Reshaping a minibinder for a STAS/SEC14 domain protein

Let's begin with an arginine, sitting where a loop runs into a helix on our target, a STAS/SEC14 domain-containing protein from Erythrobacteraceae. Facing it is a helical minibinder of 65 residues.

The target sequence: MAITDRIVSARLNEEHGELHYRCGGLWDEHSIDELFDCLNRASEPLVRARKPIYALGDFTTAMPQVRATAEKIGAHLRNAKEFGLERMAIYGAPILMRMQYKRFAPDVNVEFFDTKGQALNWLREGR

The starting binder: MKYTEEEADKVYKEFKDNPALSNSPEGKHLIKVYEDMKKDPDFKDYADAFVEEFKKHMELFKLKN

Predicted complex (target, then binder):
Amino acid sequence: MAITDRIVSARLNEEHGELHYRCGGLWDEHSIDELFDCLNRASEPLVRARKPIYALGDFTTAMPQVRATAEKIGAHLRNAKEFGLERMAIYGAPILMRMQYKRFAPDVNVEFFDTKGQALNWLREGR
Amino acid sequence: MKYTEEEADKVYKEFKDNPALSNSPEGKHLIKVYEDMKKDPDFKDYADAFVEEFKKHMELFKLKN
């Protein structure tokens, strides 16, 4: 499997209300819709149940985006917040990508970590 | 900040002028992102992050060879 292939996978842990996903490879403003569709499908049971969503993102192979794509990601996150996204913990992302998320989705509760363990600790804190 | 916008531009040029880096899918993508974000009046805030990203990809290329 080539390192540049688009990678999106998502699974739902209904017991913890957690969406665990991986995002990697080369995306643009058109193909990014595949990521959104994948996340929306995986989160459907929680949305239908009106339960809060806690998301864990593996971004170890993710790349930063052009403005148009970053703005689309921001819009998707704001919409996800309206449908119950309470926290998103991202690990392994490039620093540039962290800056893009903070810029284009400042009102969404997203935090960035070096490791999966740190991300999970934060995601589960006070629950 | 470690790098000025001018210093980041030098790293970008070195990357872009190396066909082994700039013709790769990842290289083309990074060049596109850099050129797009240069239009942002706040670009200087991203200079360090871009230099780190370009250097990371240069190192990955060396490891493949």

That arginine is the target's Arg67. Before it runs a loop carrying Met63, Pro64, Gln65 and Val66, and nearby a helix presents Leu96, Met99, Gln100 and Arg103. The binder meets them with its third and fourth helices and the loop between. Every structure and verdict here comes from computation, with no affinity measured.

In each round a script alters the best design so far, which we call the template. Substituted residues are always the binder's, and the partners they touch are the target's.

Round 1. We start with E26A, D45K, F50L and M58E. Glu26, in helix 3, touches Thr4 and Met63; in helix 4, Asp45 grazes Met99, Phe50 rests on Leu96, and Met58 has no regular partner. On assessment, the binder is predicted to perform like the template, which stays. Ala26 keeps only Met63, and Leu50 still reaches Leu96, suggesting that neither position needs its original bulk.

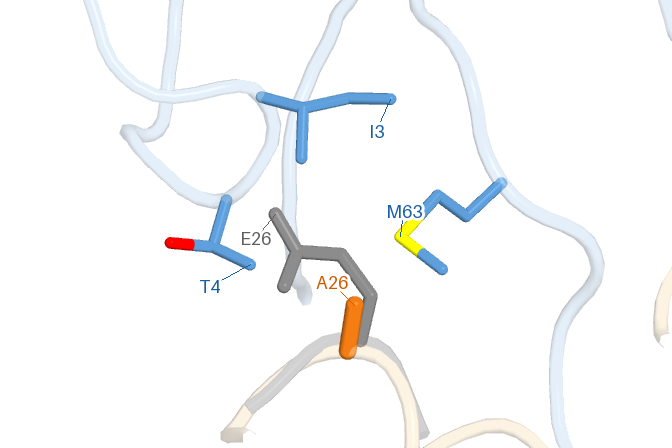
E26A beside the target's Ile3, Thr4 and Met63, with the old side chain gray, the new one orange and target residues blue. The close-ups each come from a single predicted structure, whose polar contacts are dashed; the text counts only contacts that most of the models share.

Round 2. Next come V33I and M37Y, both in helix 3. Val33 lies against Pro64 and Gln65, and Met37 against Leu96. As for this pair, the binder ends up binding far worse in the prediction. Ile33 adds Val66, while Tyr37 leaves Leu96 for Val66, Arg67 and a hydrogen bond to Gln100. The added contacts don't explain the drop, though two larger side chains may crowd each other in this setting.

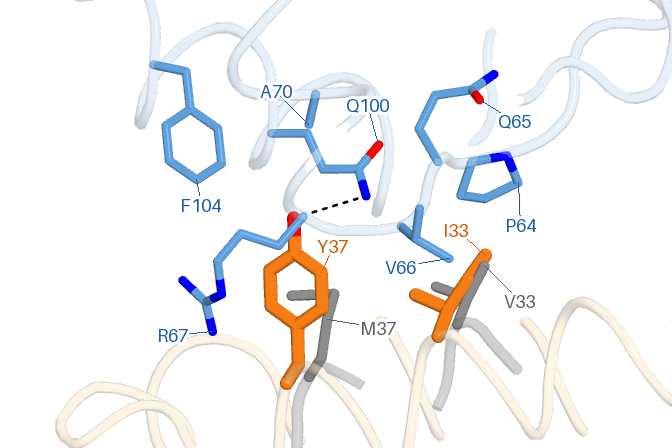
V33I and M37Y near the target's Pro64, Val66, Arg67 and Gln100.

Round 3. Now we take D36Q, D40E, D45V and Y46N. Asp36 touches Val66 and hydrogen-bonds to the Arg67 backbone, and Asp40, in the loop, forms salt bridges with both arginines. Asp45 skims Met99, while Tyr46 covers Leu96 and Met99 and hydrogen-bonds to Arg103. This variant probably binds worse, by the prediction. The salt bridges survive, but Gln36 loses Val66 and Asn46 loses Arg103. Shrinking the ring to an amide plausibly leaves the hydrophobic surface less covered.

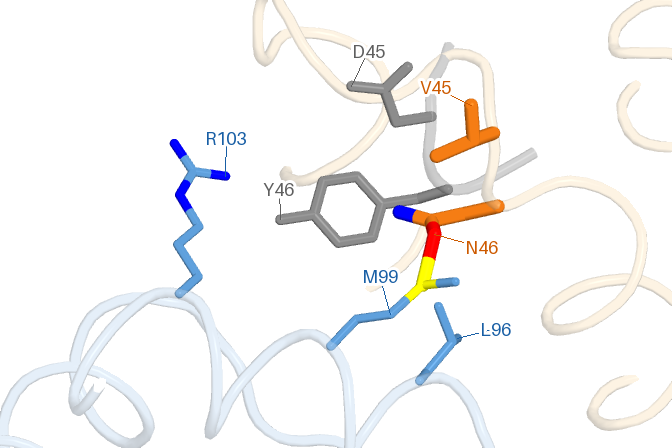
Y46N and D45V with the target's Leu96, Met99 and Arg103.

Round 4. Consider L30F and Y46F. Leu30, in helix 3, rests on Met63, and Tyr46 offers its hydroxyl to Arg103. Once assessed, the binder is expected to underperform the template. Phe30 trades Met63 for Pro64, and Phe46 lies against Arg103 without a hydrogen bond. Either change could be responsible.

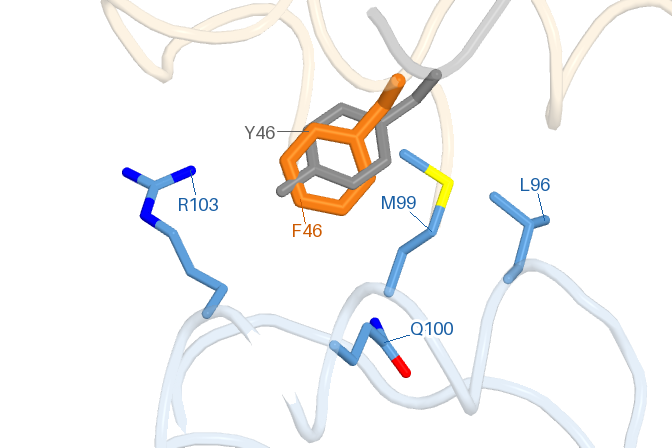
Y46F among the target's Leu96, Met99, Gln100 and Arg103.

Round 5. Here we have E26W and Y46L, replacing the glutamate beside Thr4 and Met63 and the tyrosine over Leu96 and Met99. With these two, predicted binding ends up worse. Trp26 reaches Ile3 in place of Thr4, and Leu46 keeps its neighbors but cannot hydrogen-bond to Arg103. Three different replacements of Tyr46 have now fared poorly, hinting that tyrosine suits this spot, although none came alone.

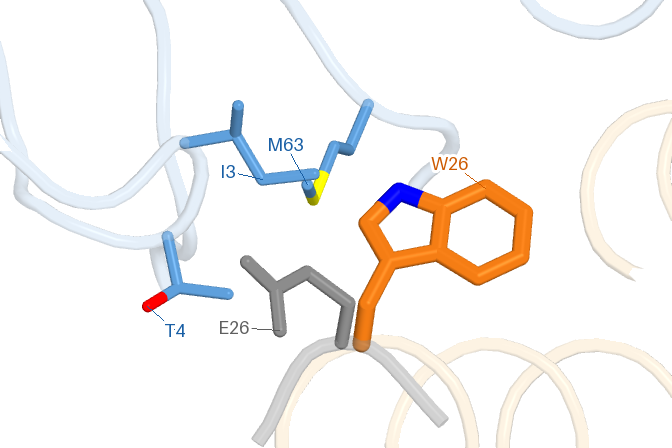
E26W next to the target's Ile3, Thr4 and Met63.

Round 6. We stay in helix 4 for F50L and E53W, where Phe50 meets Leu96 and Glu53 meets Pro64. The variant is modelled as a probably weaker binder. Leu50 keeps Leu96, and Trp53 spreads over Met63, Pro64 and Leu96. Since F50L was part of a neutral round, suspicion falls on the tryptophan, perhaps too bulky here.

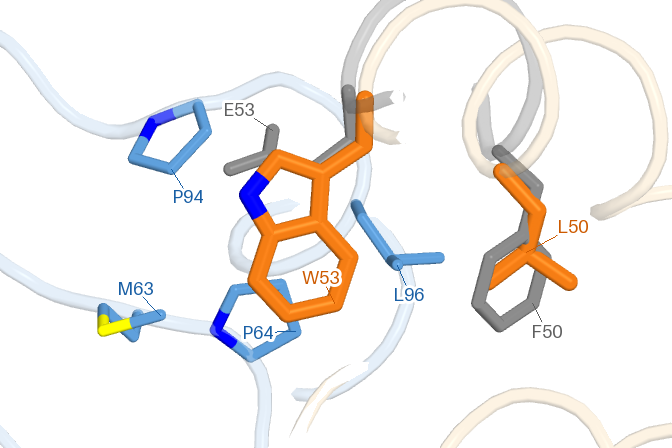
E53W and F50L facing the target's Met63, Pro64, Pro94 and Leu96.

Round 7. Take D36S, D42E, F50V and E53A. Asp36 sits at Val66 and Arg67, the loop's Asp42 brushes Arg103, Phe50 touches Leu96, and Glu53 touches Pro64. Assessed together, they leave the binder predicted to trail the template. Ser36 keeps the backbone bond and Glu42 gains a salt bridge to Arg103, but Ala53 falls out of contact and the binder's Lys32 loses Val66. The smaller side chains may give up more than that bridge returns.

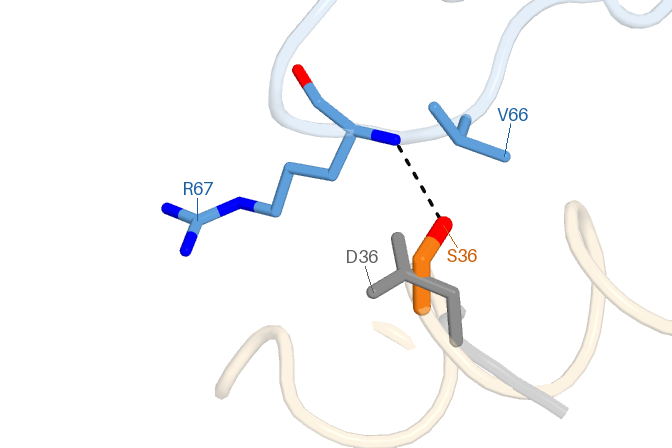
D36S beside the target's Val66 and Arg67.

Round 8. Along helix 3 we have E26V, L30H, V33I and D36E. Glu26 and Leu30 share Met63, Val33 faces Pro64 and Gln65, and Asp36 meets Val66 and Arg67. As for this set, the binder ends up with better predicted binding, and becomes our template. Val26 and His30 retain Met63, and Ile33 extends to Val66. Glu36 now lies along Arg67 and adds a hydrogen bond from its own backbone. The extra carbon at 33 and 36 plausibly improves the fit, but the credit is shared.

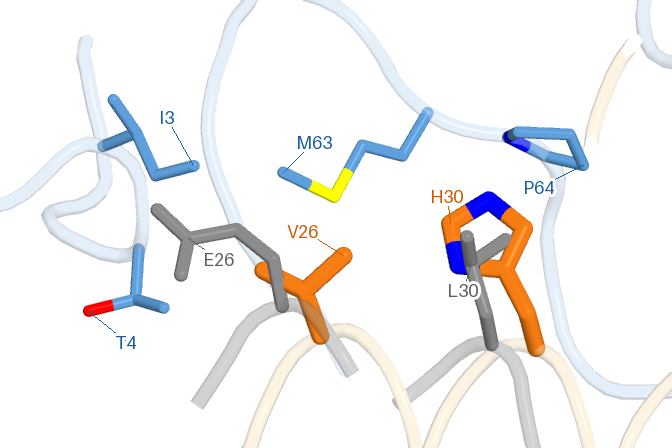
E26V and L30H near the target's Ile3, Thr4, Met63 and Pro64.

Round 9. Now E36P and D40N. Glu36 holds Val66 and Arg67, and Asp40 pairs with Arg67 and Arg103. This variant is expected to bind far worse, and it cannot be placed reliably on the target. Proline disrupts helices and asparagine carries no charge, so the likely problem is losing both acids that face the arginines, along with local structure.

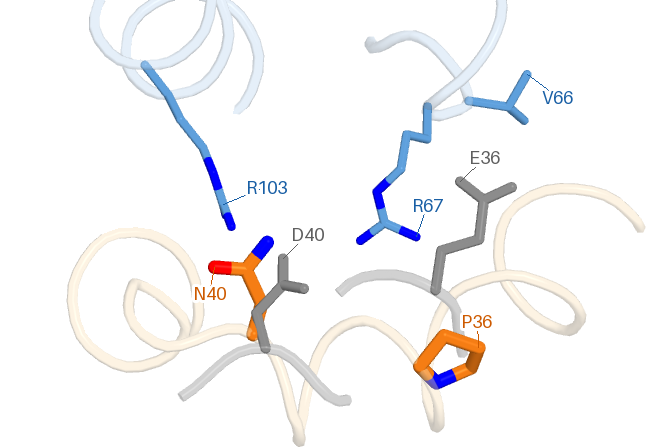
E36P and D40N, laid onto the template's pose, by the target's Val66, Arg67 and Arg103.

Round 10. Next are V26L, H30L, I33V and E36D, at the residues lining the target from Met63 to Arg67. On assessment, the binder is predicted to fall far below the template. Leu26 keeps Met63 and Val33 keeps its partners, but Leu30 drifts out of contact and Asp36 retains only its bond to the Arg67 backbone. Three of these restore starting residues, which supports the round 8 combination and suggests that glutamate's reach matters.

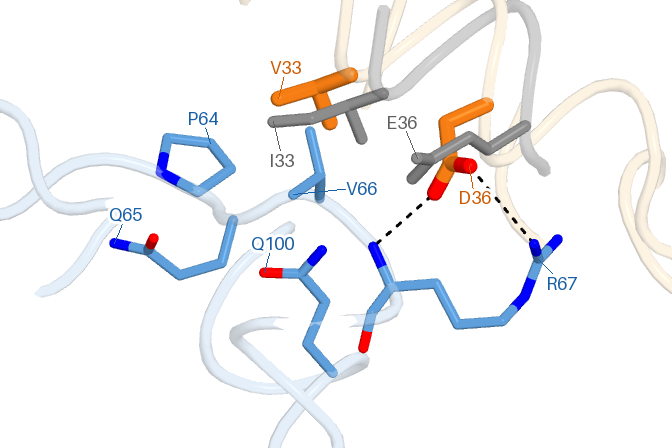
I33V and E36D along the target's Pro64, Gln65, Val66 and Arg67.

Round 11. We turn to K32L, D42Y, F50G and K56M. Lys32 leans on Val66, Asp42 now forms a salt bridge with Arg103, Phe50 covers Leu96, and Lys56 just reaches Pro94. With these, computed binding ends up far worse. Leu32 keeps Val66, Tyr42 touches Arg103 without the charge pairing, and positions 50 and 56 lose contact. Glycine is a likely culprit, since it uncovers Leu96 and tends to loosen helices.

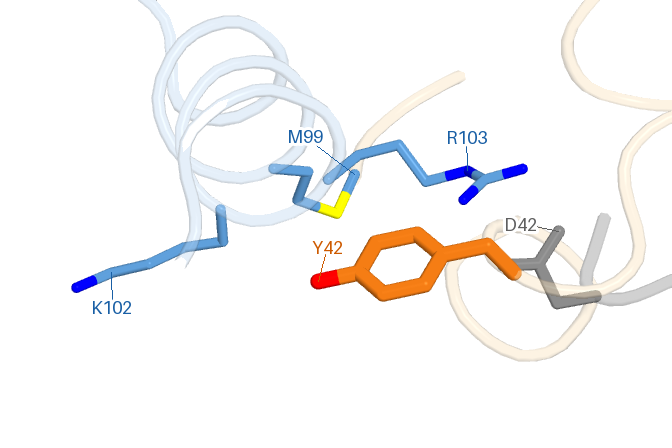
D42Y near the target's Met99, Lys102 and Arg103.

Round 12. This time it is E36S and F50L, with Glu36 against Val66 and Arg67 and Phe50 against Leu96. The variant probably binds worse, according to the model. Both new residues keep those neighbors, but the hydrogen bond from the binder's backbone disappears. The binder's Val26 and His30 also lose Met63, and its Lys32 loses Val66, so serine may seat helix 3 less well.

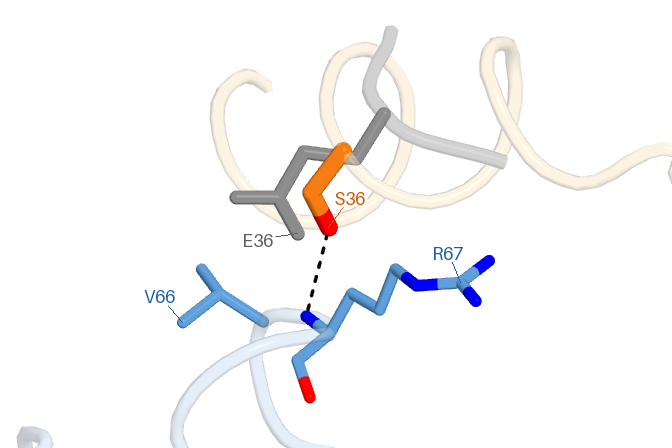
E36S with the target's Val66 and Arg67.

Round 13. Consider H29R, Y46Q, A49P and E52D. His29 touches the target's Leu26 and hydrogen-bonds to the Pro64 backbone; Tyr46 rests on Met99, Ala49 on Leu96, and Glu52 has no regular partner. Once assessed, the binder is predicted to underperform the template by a wide margin. Yet Arg29 adds Val66 and a bond to the Trp27 backbone, Gln46 bonds to Arg103, and Pro49 adds Ile95 and Met99. Proline may distort helix 4 enough to outweigh those gains.

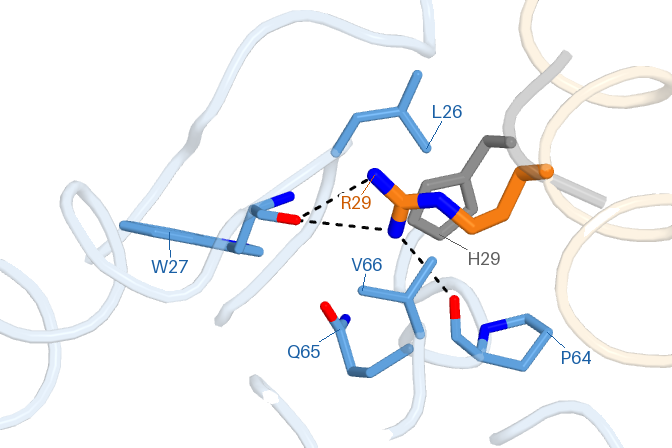
H29R among the target's Leu26, Trp27, Pro64 and Val66.

Round 14. Here are V26H and E53Y, where Val26 touches Met63 and Glu53 touches Pro64. As for this pair, expected binding ends up worse. His26 adds Thr4 and Tyr53 adds Pro94 and Leu96, but the binder's His30 loses Met63 and its Asp40 loses the bridge to Arg67. As in round 6, a large ring at 53 may nudge the binder out of position.

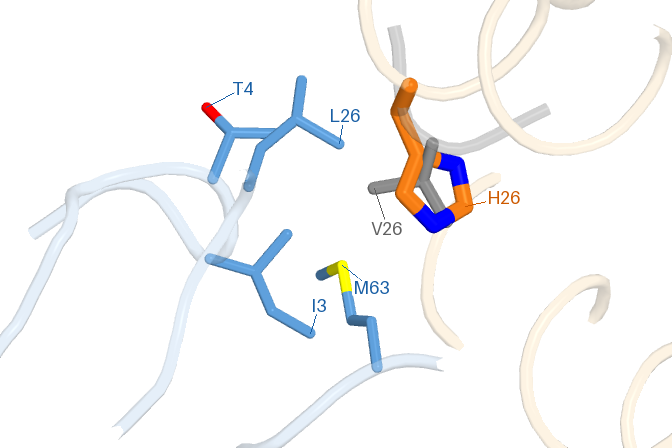
V26H beside the target's Ile3, Thr4, Leu26 and Met63.

Round 15. Now I33L, E36Y, D40Q and F50H. Ile33 spans Pro64 to Val66, Glu36 and Asp40 face the arginines, and Phe50 meets Leu96. The variant is predicted to bind far worse, with no trustworthy placement from which to read contacts. Like round 9, it removes both acids, which points to their importance, though two hydrophobic contacts change too.

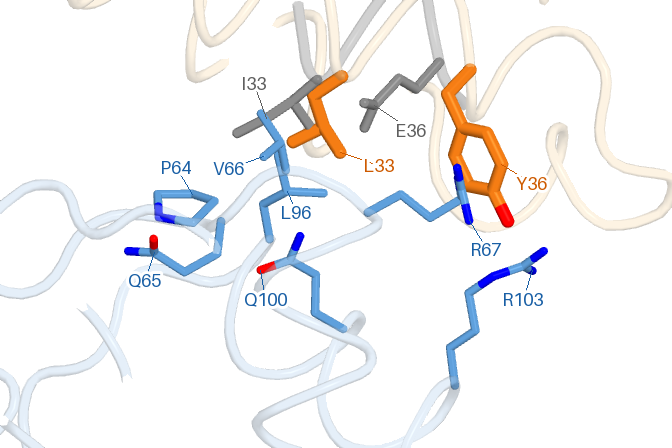
I33L and E36Y near the target's Pro64, Val66, Arg67 and Arg103.

Round 16. Take M37Y and H57Y. Met37 now only brushes Arg67, Gln100 and Arg103, and His57, in helix 4, has no lasting contact. Assessed together, they give a binder predicted to outperform the template, and we keep both. Tyr37 hydrogen-bonds to Gln100, Tyr57 reaches Ile3, and the binder's Glu53 adds Pro94 and Leu96, although its Asp42 loses the salt bridge. Given round 2, either Tyr37 depends on its surroundings or Tyr57 supplies the gain.

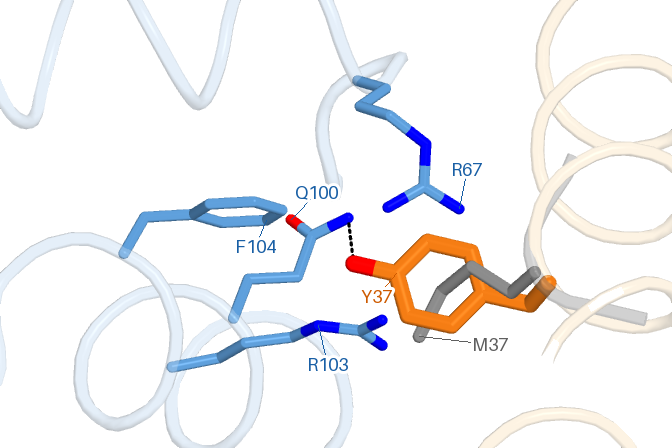
M37Y with the target's Arg67, Gln100, Arg103 and Phe104.

Round 17. In helix 4 we have D45K, A47R, F50L and F54L. Asp45 grazes Met99 and Phe50 rests on Leu96, while Ala47 and Phe54 have no regular target partner. With these, the binder ends up binding better in the prediction, and all four carry forward. Lys45 lays its long chain against Met99 and Leu50 keeps Leu96, though the binder's Tyr46 and the backbone of its Glu36 each lose a hydrogen bond. D45K and F50L appeared in neutral round 1, so Arg47 and Leu54 may help indirectly, through the binder's own fold.

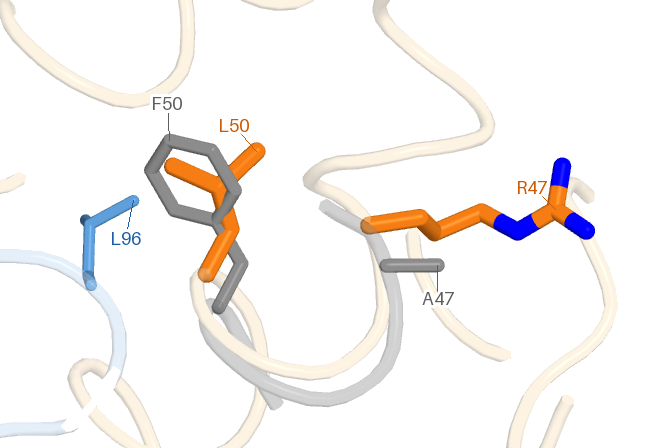
F50L and A47R, shown with the target's Leu96.

Round 18. Next come Y37E, L50Y, E53M and K56M. Tyr37 bonds to Gln100, Leu50 touches Leu96, Glu53 spans Pro64, Pro94 and Leu96, and Lys56 skims Ala62 and Pro94. This variant is expected to bind far worse. Glu37 forms salt bridges with both arginines, but the Gln100 bond goes and the binder's Glu36 stops lying against Val66 and Arg67. Tyr50 keeps Leu96, while both methionines lose Pro94. Another acid may simply compete with those already there.

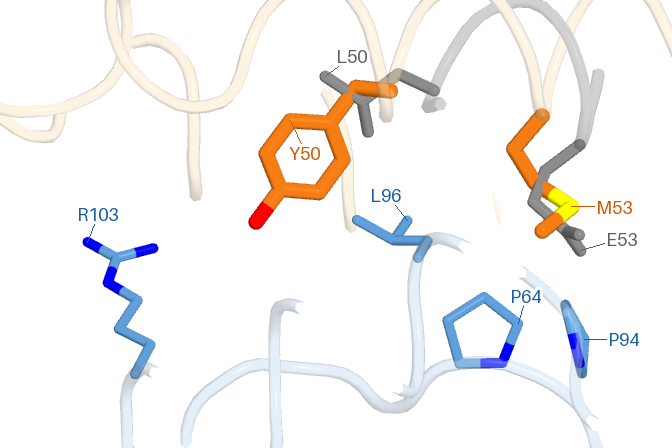
E53M and L50Y by the target's Pro64, Pro94 and Leu96.

Round 19. Consider Y37V and K64M. Tyr37 holds Gln100, and the binder's Lys64 has no regular target contact. On assessment, the binder is predicted to underperform the template. Neither new residue engages the target, and the binder's Lys45 loses Met99 while its Glu53 loses Leu96. Valine seems too short to reach Gln100, the likelier explanation of the two changes.

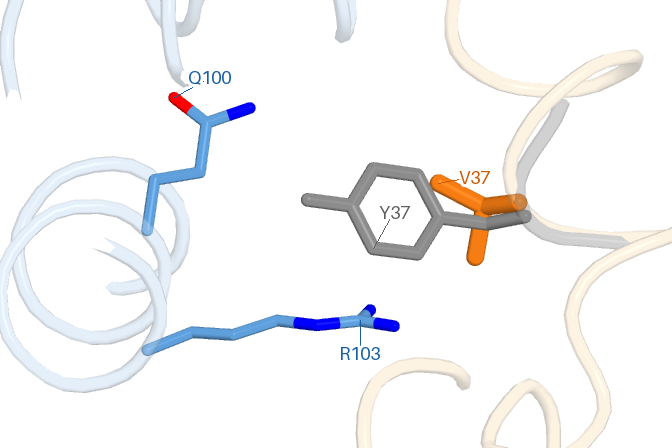
Y37V opposite the target's Gln100 and Arg103.

The best design is therefore the round 17 template, combining the substitutions of rounds 8, 16 and 17. It is predicted to bind far better than the start, with a confidently modelled interface.

Its sequence: MKYTEEEADKVYKEFKDNPALSNSPVGKHHIKIYEEYKKDPDFKKYRDALVEELKKYMELFKLKN

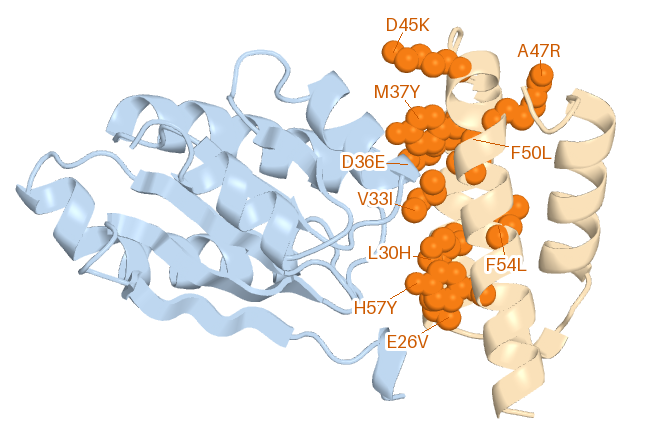
The final complex, with the target pale blue, the binder pale orange and side chains that differ from the start as orange spheres.

So what does this target want? Most substitutions came in groups, so these are tendencies. The predictions favor acids at binder positions 36 and 40: a glutamate lying along the target's Val66 and Arg67, and an aspartate bridging Arg67 and Arg103. Against the target's loop they favor Val26 and His30 at Met63, His29 bonding to the Pro64 backbone, Lys32 at Val66, and Ile33 across Pro64 to Val66.

At the target's Leu96 and Met99, they favor cover from the binder's Lys45, Tyr46, Ala49 and a hydrophobic residue at 50, where leucine suffices, with Glu53 alongside. In this setting they also favor Tyr37 reaching Gln100 and Tyr57 reaching Ile3 and Met63. They disfavor removing both acids, putting proline or glycine in the contacting helices, large rings at 53, and short side chains at 37. Extra contacts alone do not reliably improve predicted binding, especially when existing ones are displaced.